How can a small protein grip a helical surface where nonpolar patches lie right beside charged and polar side chains? Covering the patches sheds water, but a polar group buried along with them needs a new partner. This is the problem posed by the target, a hemerythrin HHE cation-binding protein from Cyanobacteriota.

Target sequence: MTDTTNIATKLADLQLFQNVLIESEQTLIKETSDDTIRERLEKILNQDRENLSDIQKAVAKLGTNADARSVSQAHAEKVKEMMSGSELTLFDKFFEFELLKHQQTMSGLVLHKAAQSLDDDLQDAMEPLNKVNFENRAHQEILKGVLYFAGTRELAGVEPDMGLWASVEQGIAALKGAVGSATSSS

Starting binder: SNILVKVIKEKKMNSYKAFDLVLFSFDNVFKSLWDSDDFEFFSKVSSKEINKLIKKAVKEFLKR

The two are predicted to dock like this:
Amino acid sequence: MTDTTNIATKLADLQLFQNVLIESEQTLIKETSDDTIRERLEKILNQDRENLSDIQKAVAKLGTNADARSVSQAHAEKVKEMMSGSELTLFDKFFEFELLKHQQTMSGLVLHKAAQSLDDDLQDAMEPLNKVNFENRAHQEILKGVLYFAGTRELAGVEPDMGLWASVEQGIAALKGAVGSATSSS
Amino acid sequence: SNILVKVIKEKKMNSYKAFDLVLFSFDNVFKSLWDSDDFEFFSKVSSKEINKLIKKAVKEFLKR
């Protein structure tokens, strides 16, 4: 039987940071005055709640309990403080949120790669992360758009090209149709 | 994209291989779009151009 303690610990970290993402998104939605950015953040929030459910499913299927690492818990508390505080501008908060989403995406992809070396039962337990990893990757492209908009305004004082939203979303949609094939195994 | 679903079925890819193809295609499409010399082009990209990028990514993935 494969020792799954390290995987279980990484999943616990992933779940911890998934909750931090959701809390951060609620804060950003409340603070954002740009309707086009808020609309995208609301979609991300809805998808991240579904992603939390998929992560919890993987945790349950794995069957090995583990706590998130103490360094991860300390990092999560620091992110919560930065996001809820008044020291960061909204633009700074968008930047911190993208960094956290990037961390979440890479963590999920590391688990994906490790699962390819596991037995069938462990691979089956981890399969729900495929959808999570796609959604996180798509969120990063949307957040590049958010940073482009907020950054162009903040740094250059110029209104950005609104066509970017449609192009990013069209790119995501073109690829999203195949995600069901990536999550439909036995 | 219909091409991804078709290739996954024809090659009988399991969910992990299918995800790897989807992610590889995603990364190649968005790298091409953000690397564009002209943000006006990116802001007006057509579905035909995106599908062309997906086809290119699929061909490259299958060589590996």
């Amino acid at each position: 039987m494969t020792d799954t303690t390290n995987i279980a610990t990484k999943l616990a970290d992933l779940q911890l940071f998934q909750n931090v993402l959701i809390e951060s998104e609620q804060t950003l939605i409340k603070e954002t005055s740009d309707d086009t950015i808020r609309e995208r953040l609301e979609k991300i929030l809805n998808q991240d709640r579904e992603n939390l459910s998929d992560i919890q499913k993987a945790v349950a299927k794995l069957g090995t309990n583990a706590d998130a690492r103490s360094v991860s818990q300390a990092h999560a508390e620091k992110v919560k403080e930065m996001m809820s505080g008044s020291e960061l501008t909204l633009f700074d908060k968008f930047f911190e949120f993208e960094l956290l989403k990037h961390q979440q995406t890479m963590s999920g992809l590391v688990l994906h790669k490790a699962a390819q070396s596991l037995d069938d039962d462990l691979q089956d337990a981890m399969e729900p992360l495929n959808k999570v990893n796609f959604e996180n990757r798509a969120h990063q492209e949307i957040l590049k758009g958010v940073l482009y908009f907020a950054g162009t305004r903040e740094l250059a004082g110029v209104e950005p090209d609104m066509g970017l939203w449609a192009s990013v979303e069209q790119g995501i949609a073109a690829l999203k149709g195949a995600v069901g094939s990536a999550t439909s195994s036995s | 994209s219909n091409i991804l679903v078709k290739v996954i079925k024809e090659k009988k890819m399991n969910s992990y291989k299918a995800f790897d193809l989807v992610l590889f295609s995603f990364d190649n499409v968005f790298k091409s779009l953000w690397d564009s010399d002209d943000f006006e082009f990116f802001s007006k990209v057509s579905s035909k151009e995106i599908n062309k990028l997906i086809k290119k990514a699929v061909k490259e993935f299958l060589k590996r």

The binder has three helices and 64 residues, and every residue numbered above 100 belongs to the target. All structures and outcomes here are computed predictions, and real binding may differ. Each design is compared with the baseline, the best design so far.

## Design 1

Q: Binder F19, in helix 2, rests against target L109, H112, N130, N133 and F134. What does F19Q do?

A: The calculation strongly disfavors it. Q19 hydrogen-bonds to the backbone of N130 but loses L109, N133 and F134. A polar amide probably makes a poor replacement for nonpolar bulk here.

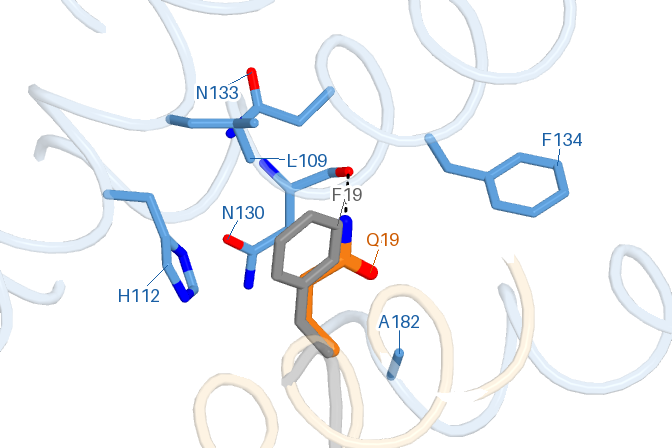
F19Q near target L109, H112, N130 and F134, with the old side chain gray, the new one orange and target residues blue. Each close-up shows one of several predicted models, with close polar atoms joined by dashes; the text follows the consensus of the predictions, so the two can differ.

## Design 2

Q: Along helix 2, F26 touches target F134, R137, A138, E141, I172 and L175, while W34 hydrogen-bonds to E141 and meets K144 and L164. How does F26R+W34E fare?

A: It is far inferior by the score. The binder cannot be placed reliably, so its new contacts are unknown. Trading two aromatic side chains for charges plausibly removes important packing, though their shares cannot be separated.

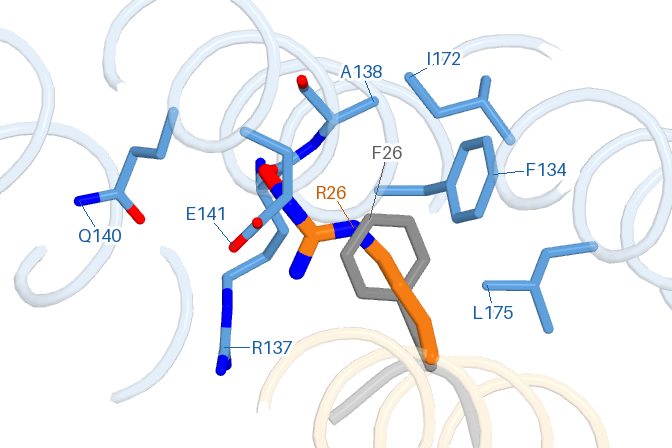
F26R among target F134, R137, E141, I172 and L175.

## Design 3

Q: F30, in helix 2, lies against target E141, V168, G171 and I172. What follows from F30M?

A: The calculation favors it, and it becomes the baseline. M30 keeps E141, G171 and I172, while binder S43 and S47 lose backbone hydrogen bonds to the target. The contacts do not explain the gain, although a flexible chain may fit more easily than a rigid ring.

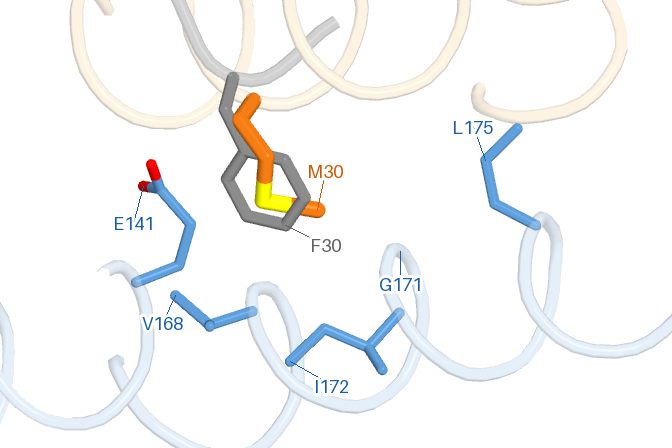
F30M beside target E141, V168, G171 and I172.

## Design 4

Q: Y16, in helix 2, touches target H112, A115, Q116 and Q123, hydrogen-bonding to the Q123 backbone. F19 occupies the L109 and F134 patch, and I50 in helix 3 meets Q170. What about Y16L+F19Y+I50H?

A: By the score, this design is far inferior. L16 loses A115 and the hydrogen bond, Y19 trades L109 and N133 for A182, and H50 adds A174. Binder S15 also loses E127 and A182. The start of helix 2 may be unsettled, but no single substitution can be blamed.

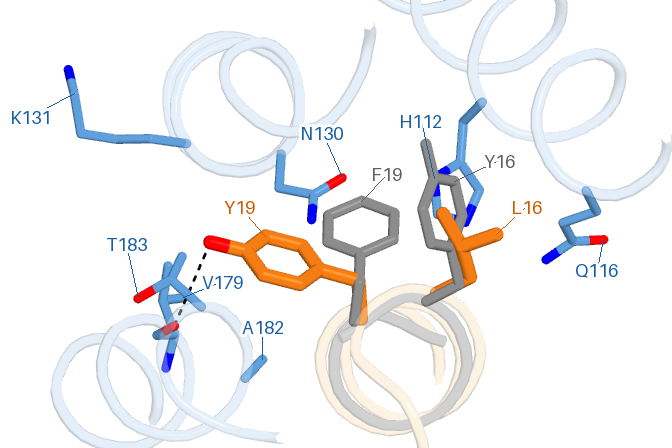
Y16L+F19Y near target H112, Q116, N130 and A182.

## Design 5

Q: Y16 still bonds to the backbone of target Q123, L33 in helix 2 grazes S167 and G171, and L53 in helix 3 has no lasting target contact. How does Y16F+L33I+L53I compare?

A: It is superior by the score, and all three substitutions carry forward. F16 gives up the hydrogen bond but adds M126 and E127, I33 settles against S167, and I53 stays off the interface. Closer packing may help, though the credit belongs to the set.

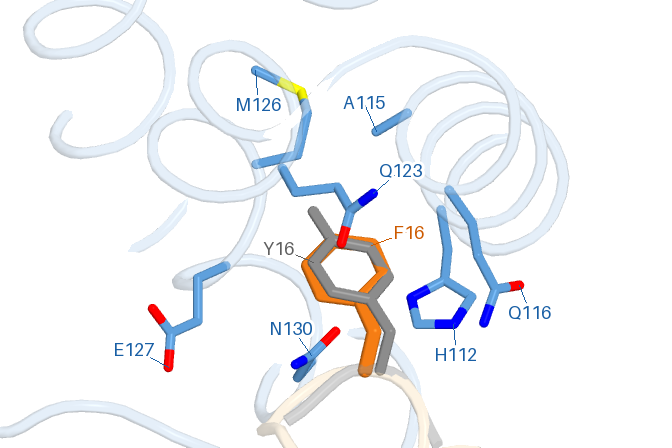
Y16F among target H112, Q116, Q123, M126 and E127.

## Design 6

Q: In the loop before helix 3, F42 touches target G163 and L164 and bonds through its backbone to S167. S43 only brushes D161, G163 and S167. What does F42P+S43R bring?

A: The pair is favored by the calculation and joins the baseline. P42 keeps L164, the backbone of R43 now bonds to S167, and binder W34 loses L164. Proline may stiffen the loop in a useful shape, but its effect is not isolated.

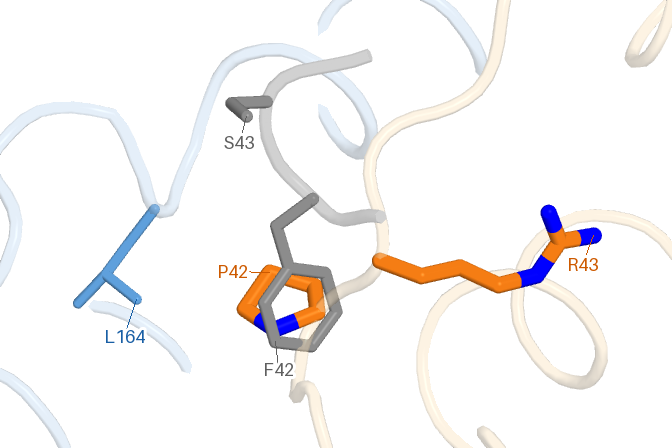
F42P+S43R near target L164, with the old binder laid onto the new pose.

## Design 7

Q: D27, in helix 2, forms a salt bridge with target R137, and M30 now touches E141, V168 and G171. What happens with D27Q+M30F?

A: The calculation disfavors it, so the baseline stands. Q27 makes only a neutral hydrogen bond to R137, and F30 adds I172 while binder F26 loses it. Both the missing charge and the returning ring could contribute.

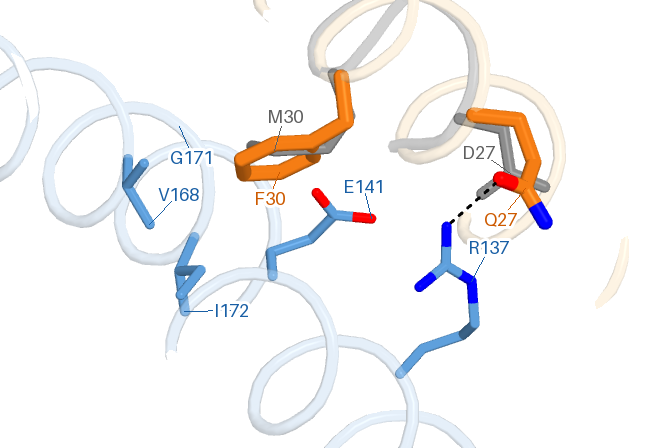
D27Q+M30F beside target R137, E141, V168 and I172.

## Design 8

Q: F19 still contacts target L109, H112, N130, N133 and F134. What does F19Y do alone?

A: The result is inferior by the score. Y19 keeps all those partners except L109, which binder L23 also loses. As with glutamine, the likely cost is a polar group in a place suited to hydrocarbon.

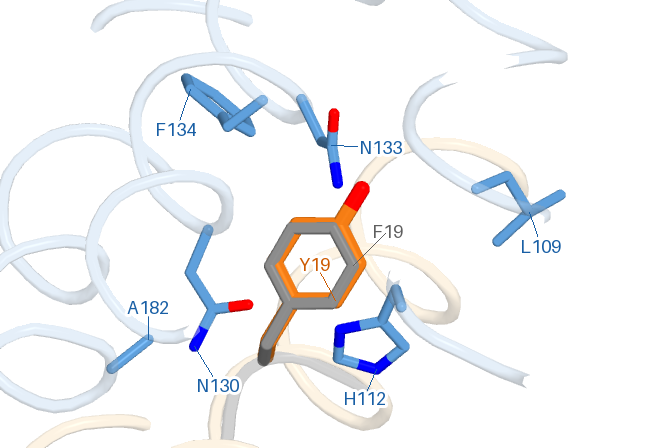
F19Y among target L109, H112, N130, N133 and F134.

## Design 9

Q: I8 in helix 1 touches target S181, A18 in helix 2 touches A182, and M30 meets E141, V168 and G171. Where does I8R+A18V+M30H land?

A: It is disfavored by the calculation. R8 and V18 hardly reach the target, although H30 adds I172 and a hydrogen bond to the V168 backbone. Lost packing around S181 and A182, or a polar ring at position 30, may outweigh those additions.

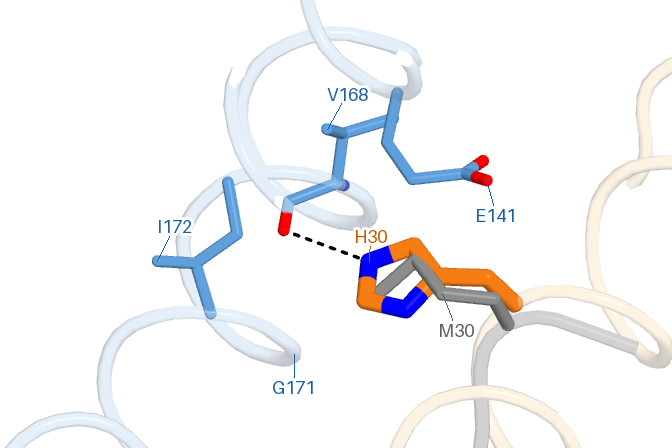
M30H beside target E141, V168, G171 and I172.

## Design 10

Q: F16 spreads over target H112, A115, Q116, Q123, M126 and E127, next to F19 on the L109 and F134 patch. What comes of F16Y+F19L?

A: The score is about level, and the baseline stays. Y16 bonds to the backbones of Q123 and E127, L19 touches H112, N130 and A182, and binder L23 shifts from L109 to F134. Staying nonpolar at position 19 may therefore matter more than reaching L109, unless Y16 is offsetting a loss.

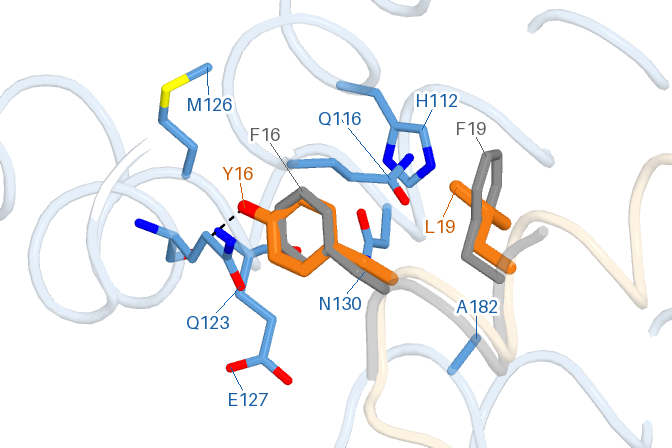
F16Y+F19L near target H112, Q123, E127, N130 and A182.

## Design 11

Q: S47, in helix 3, hydrogen-bonds to target Q170. What is the effect of S47K?

A: The calculation has no clear preference, so serine remains. K47 only skims Q170, which suggests that this hydrogen bond contributes little.

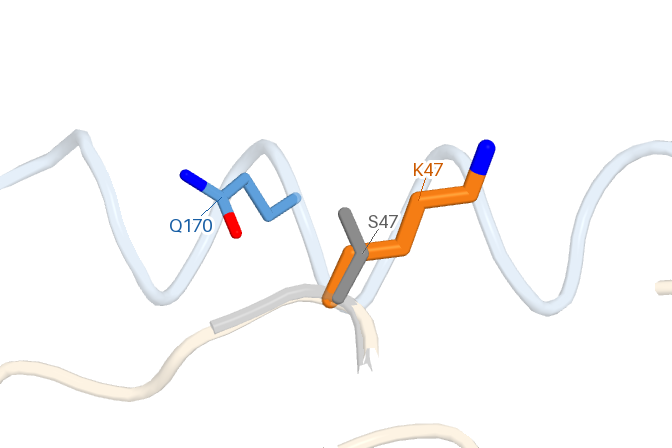
S47K beside target Q170.

## Design 12

Q: D27 pairs its negative charge with target R137. How does D27Y perform?

A: By the score, it is inferior. Y27 finds no stable partner on the target. Since this substitution comes alone, it points more directly to the value of the salt bridge.

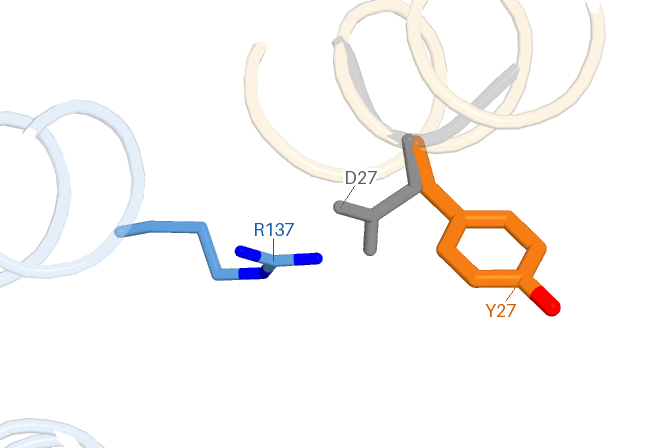
D27Y beside target R137.

## Design 13

Q: D27 pairs with target R137, and I33 rests on S167 and V168. What does D27N+I33F yield?

A: The calculation disfavors the pair. N27 hydrogen-bonds to R137, and F33 keeps the same neighbors as isoleucine. Asparagine has nearly the shape of aspartate, so lost charge is a likely cause, though the larger ring may also matter.

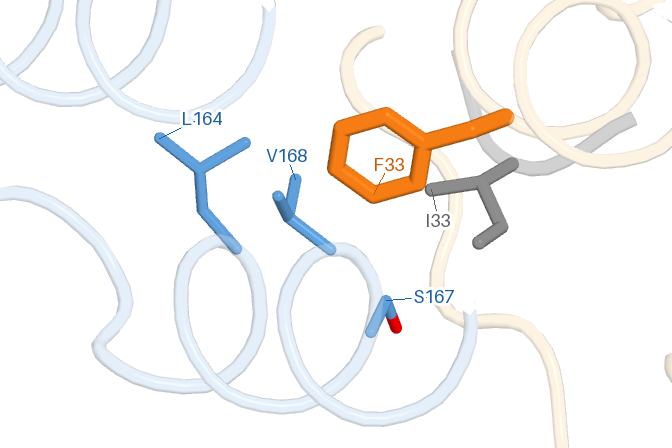
I33F near target L164, S167 and V168.

## Design 14

Q: I33 lies on target S167 and V168, while W34 bonds to E141 and now leans on K144, Y148 and V168. How does I33K+W34Y turn out?

A: It proves inferior by the score. K33 gains hydrogen bonds to S167 and Q170, and Y34 keeps the E141 bond but loses tryptophan's packing. Added polar bonds apparently do not replace the broad indole surface, although lysine may carry its own cost.

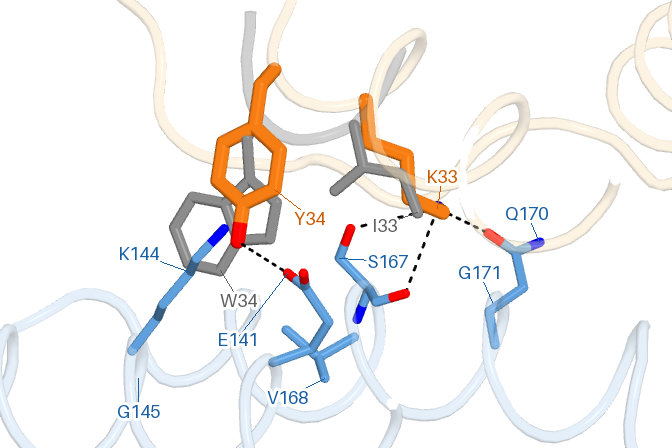
I33K+W34Y near target E141, K144, S167, V168 and Q170.

## Design 15

Q: S1, at the binder's N-terminus, shares a backbone hydrogen bond with target A174, and F16 covers the surface around H112, Q123 and E127. What results from S1D+F16Y?

A: The design roughly ties with the baseline and is not kept. D1 has no steady target contact, while Y16 loses M126 and bonds to the Q123 and E127 backbones. Either both changes matter little or they cancel.

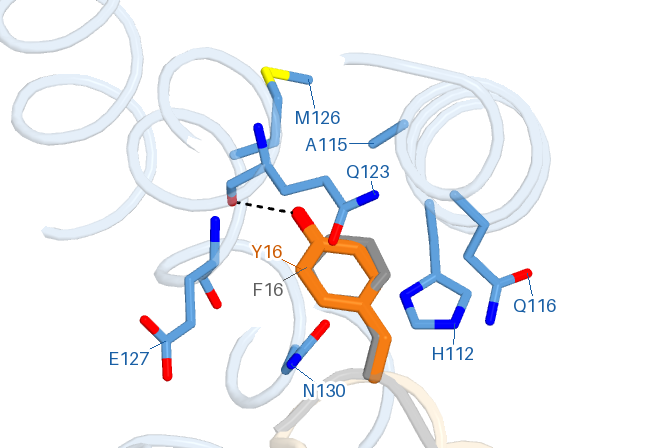
F16Y among target H112, Q116, Q123, M126 and E127.

## Design 16

Q: The F16 ring contacts target H112, A115, Q116, Q123, M126 and E127. What happens with F16S?

A: It is neither favored nor disfavored by the calculation, and F16 stays. S16 replaces all that packing with a hydrogen bond to Q116. The contacts do not explain the tie, though this largely polar patch may accept either kind of partner.

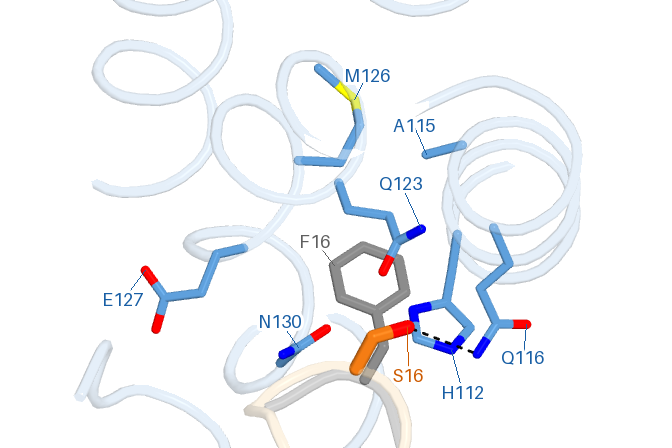
F16S near target H112, Q116, Q123 and E127.

## What the target asks of a binder

The best overall is design 6, which carries Y16F+F30M+L33I+F42P+S43R+L53I. It is far superior to the start by the score, and its interface is predicted with confidence.

Final binder: SNILVKVIKEKKMNSFKAFDLVLFSFDNVMKSIWDSDDFEFPRKVSSKEINKIIKKAVKEFLKR

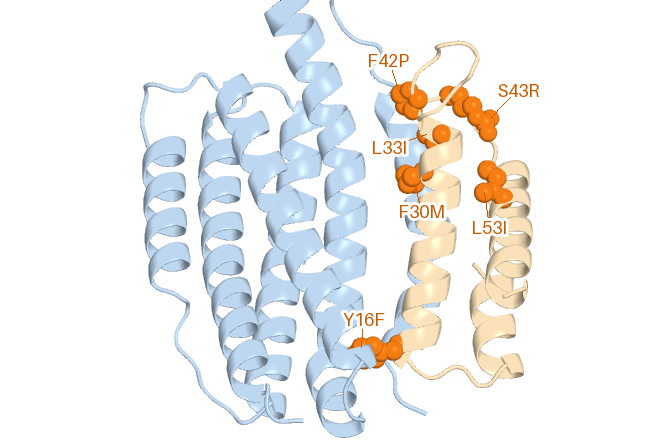
The final complex, with the target pale blue, the binder pale orange and side chains that differ from the start as orange spheres.

The predictions favor an interface carried by binder helix 2. They prefer a nonpolar side chain at position 19, near target H112 and F134, a negative charge at 27 facing R137, and methionine over phenylalanine at 30, against G171. They also support keeping the large aromatics F26 and W34, the latter combining packing with a hydrogen bond to E141, although neither is varied alone. P42 and R43 are favored as a pair in the loop beside target L164 and S167.

Binder positions 16 and 47 appear more tolerant, so many contacts need not mean that a residue is essential. The changes to avoid, by these predictions, are polar groups at 19, loss of the charge at 27, and charges in place of the aromatic pair at 26 and 34.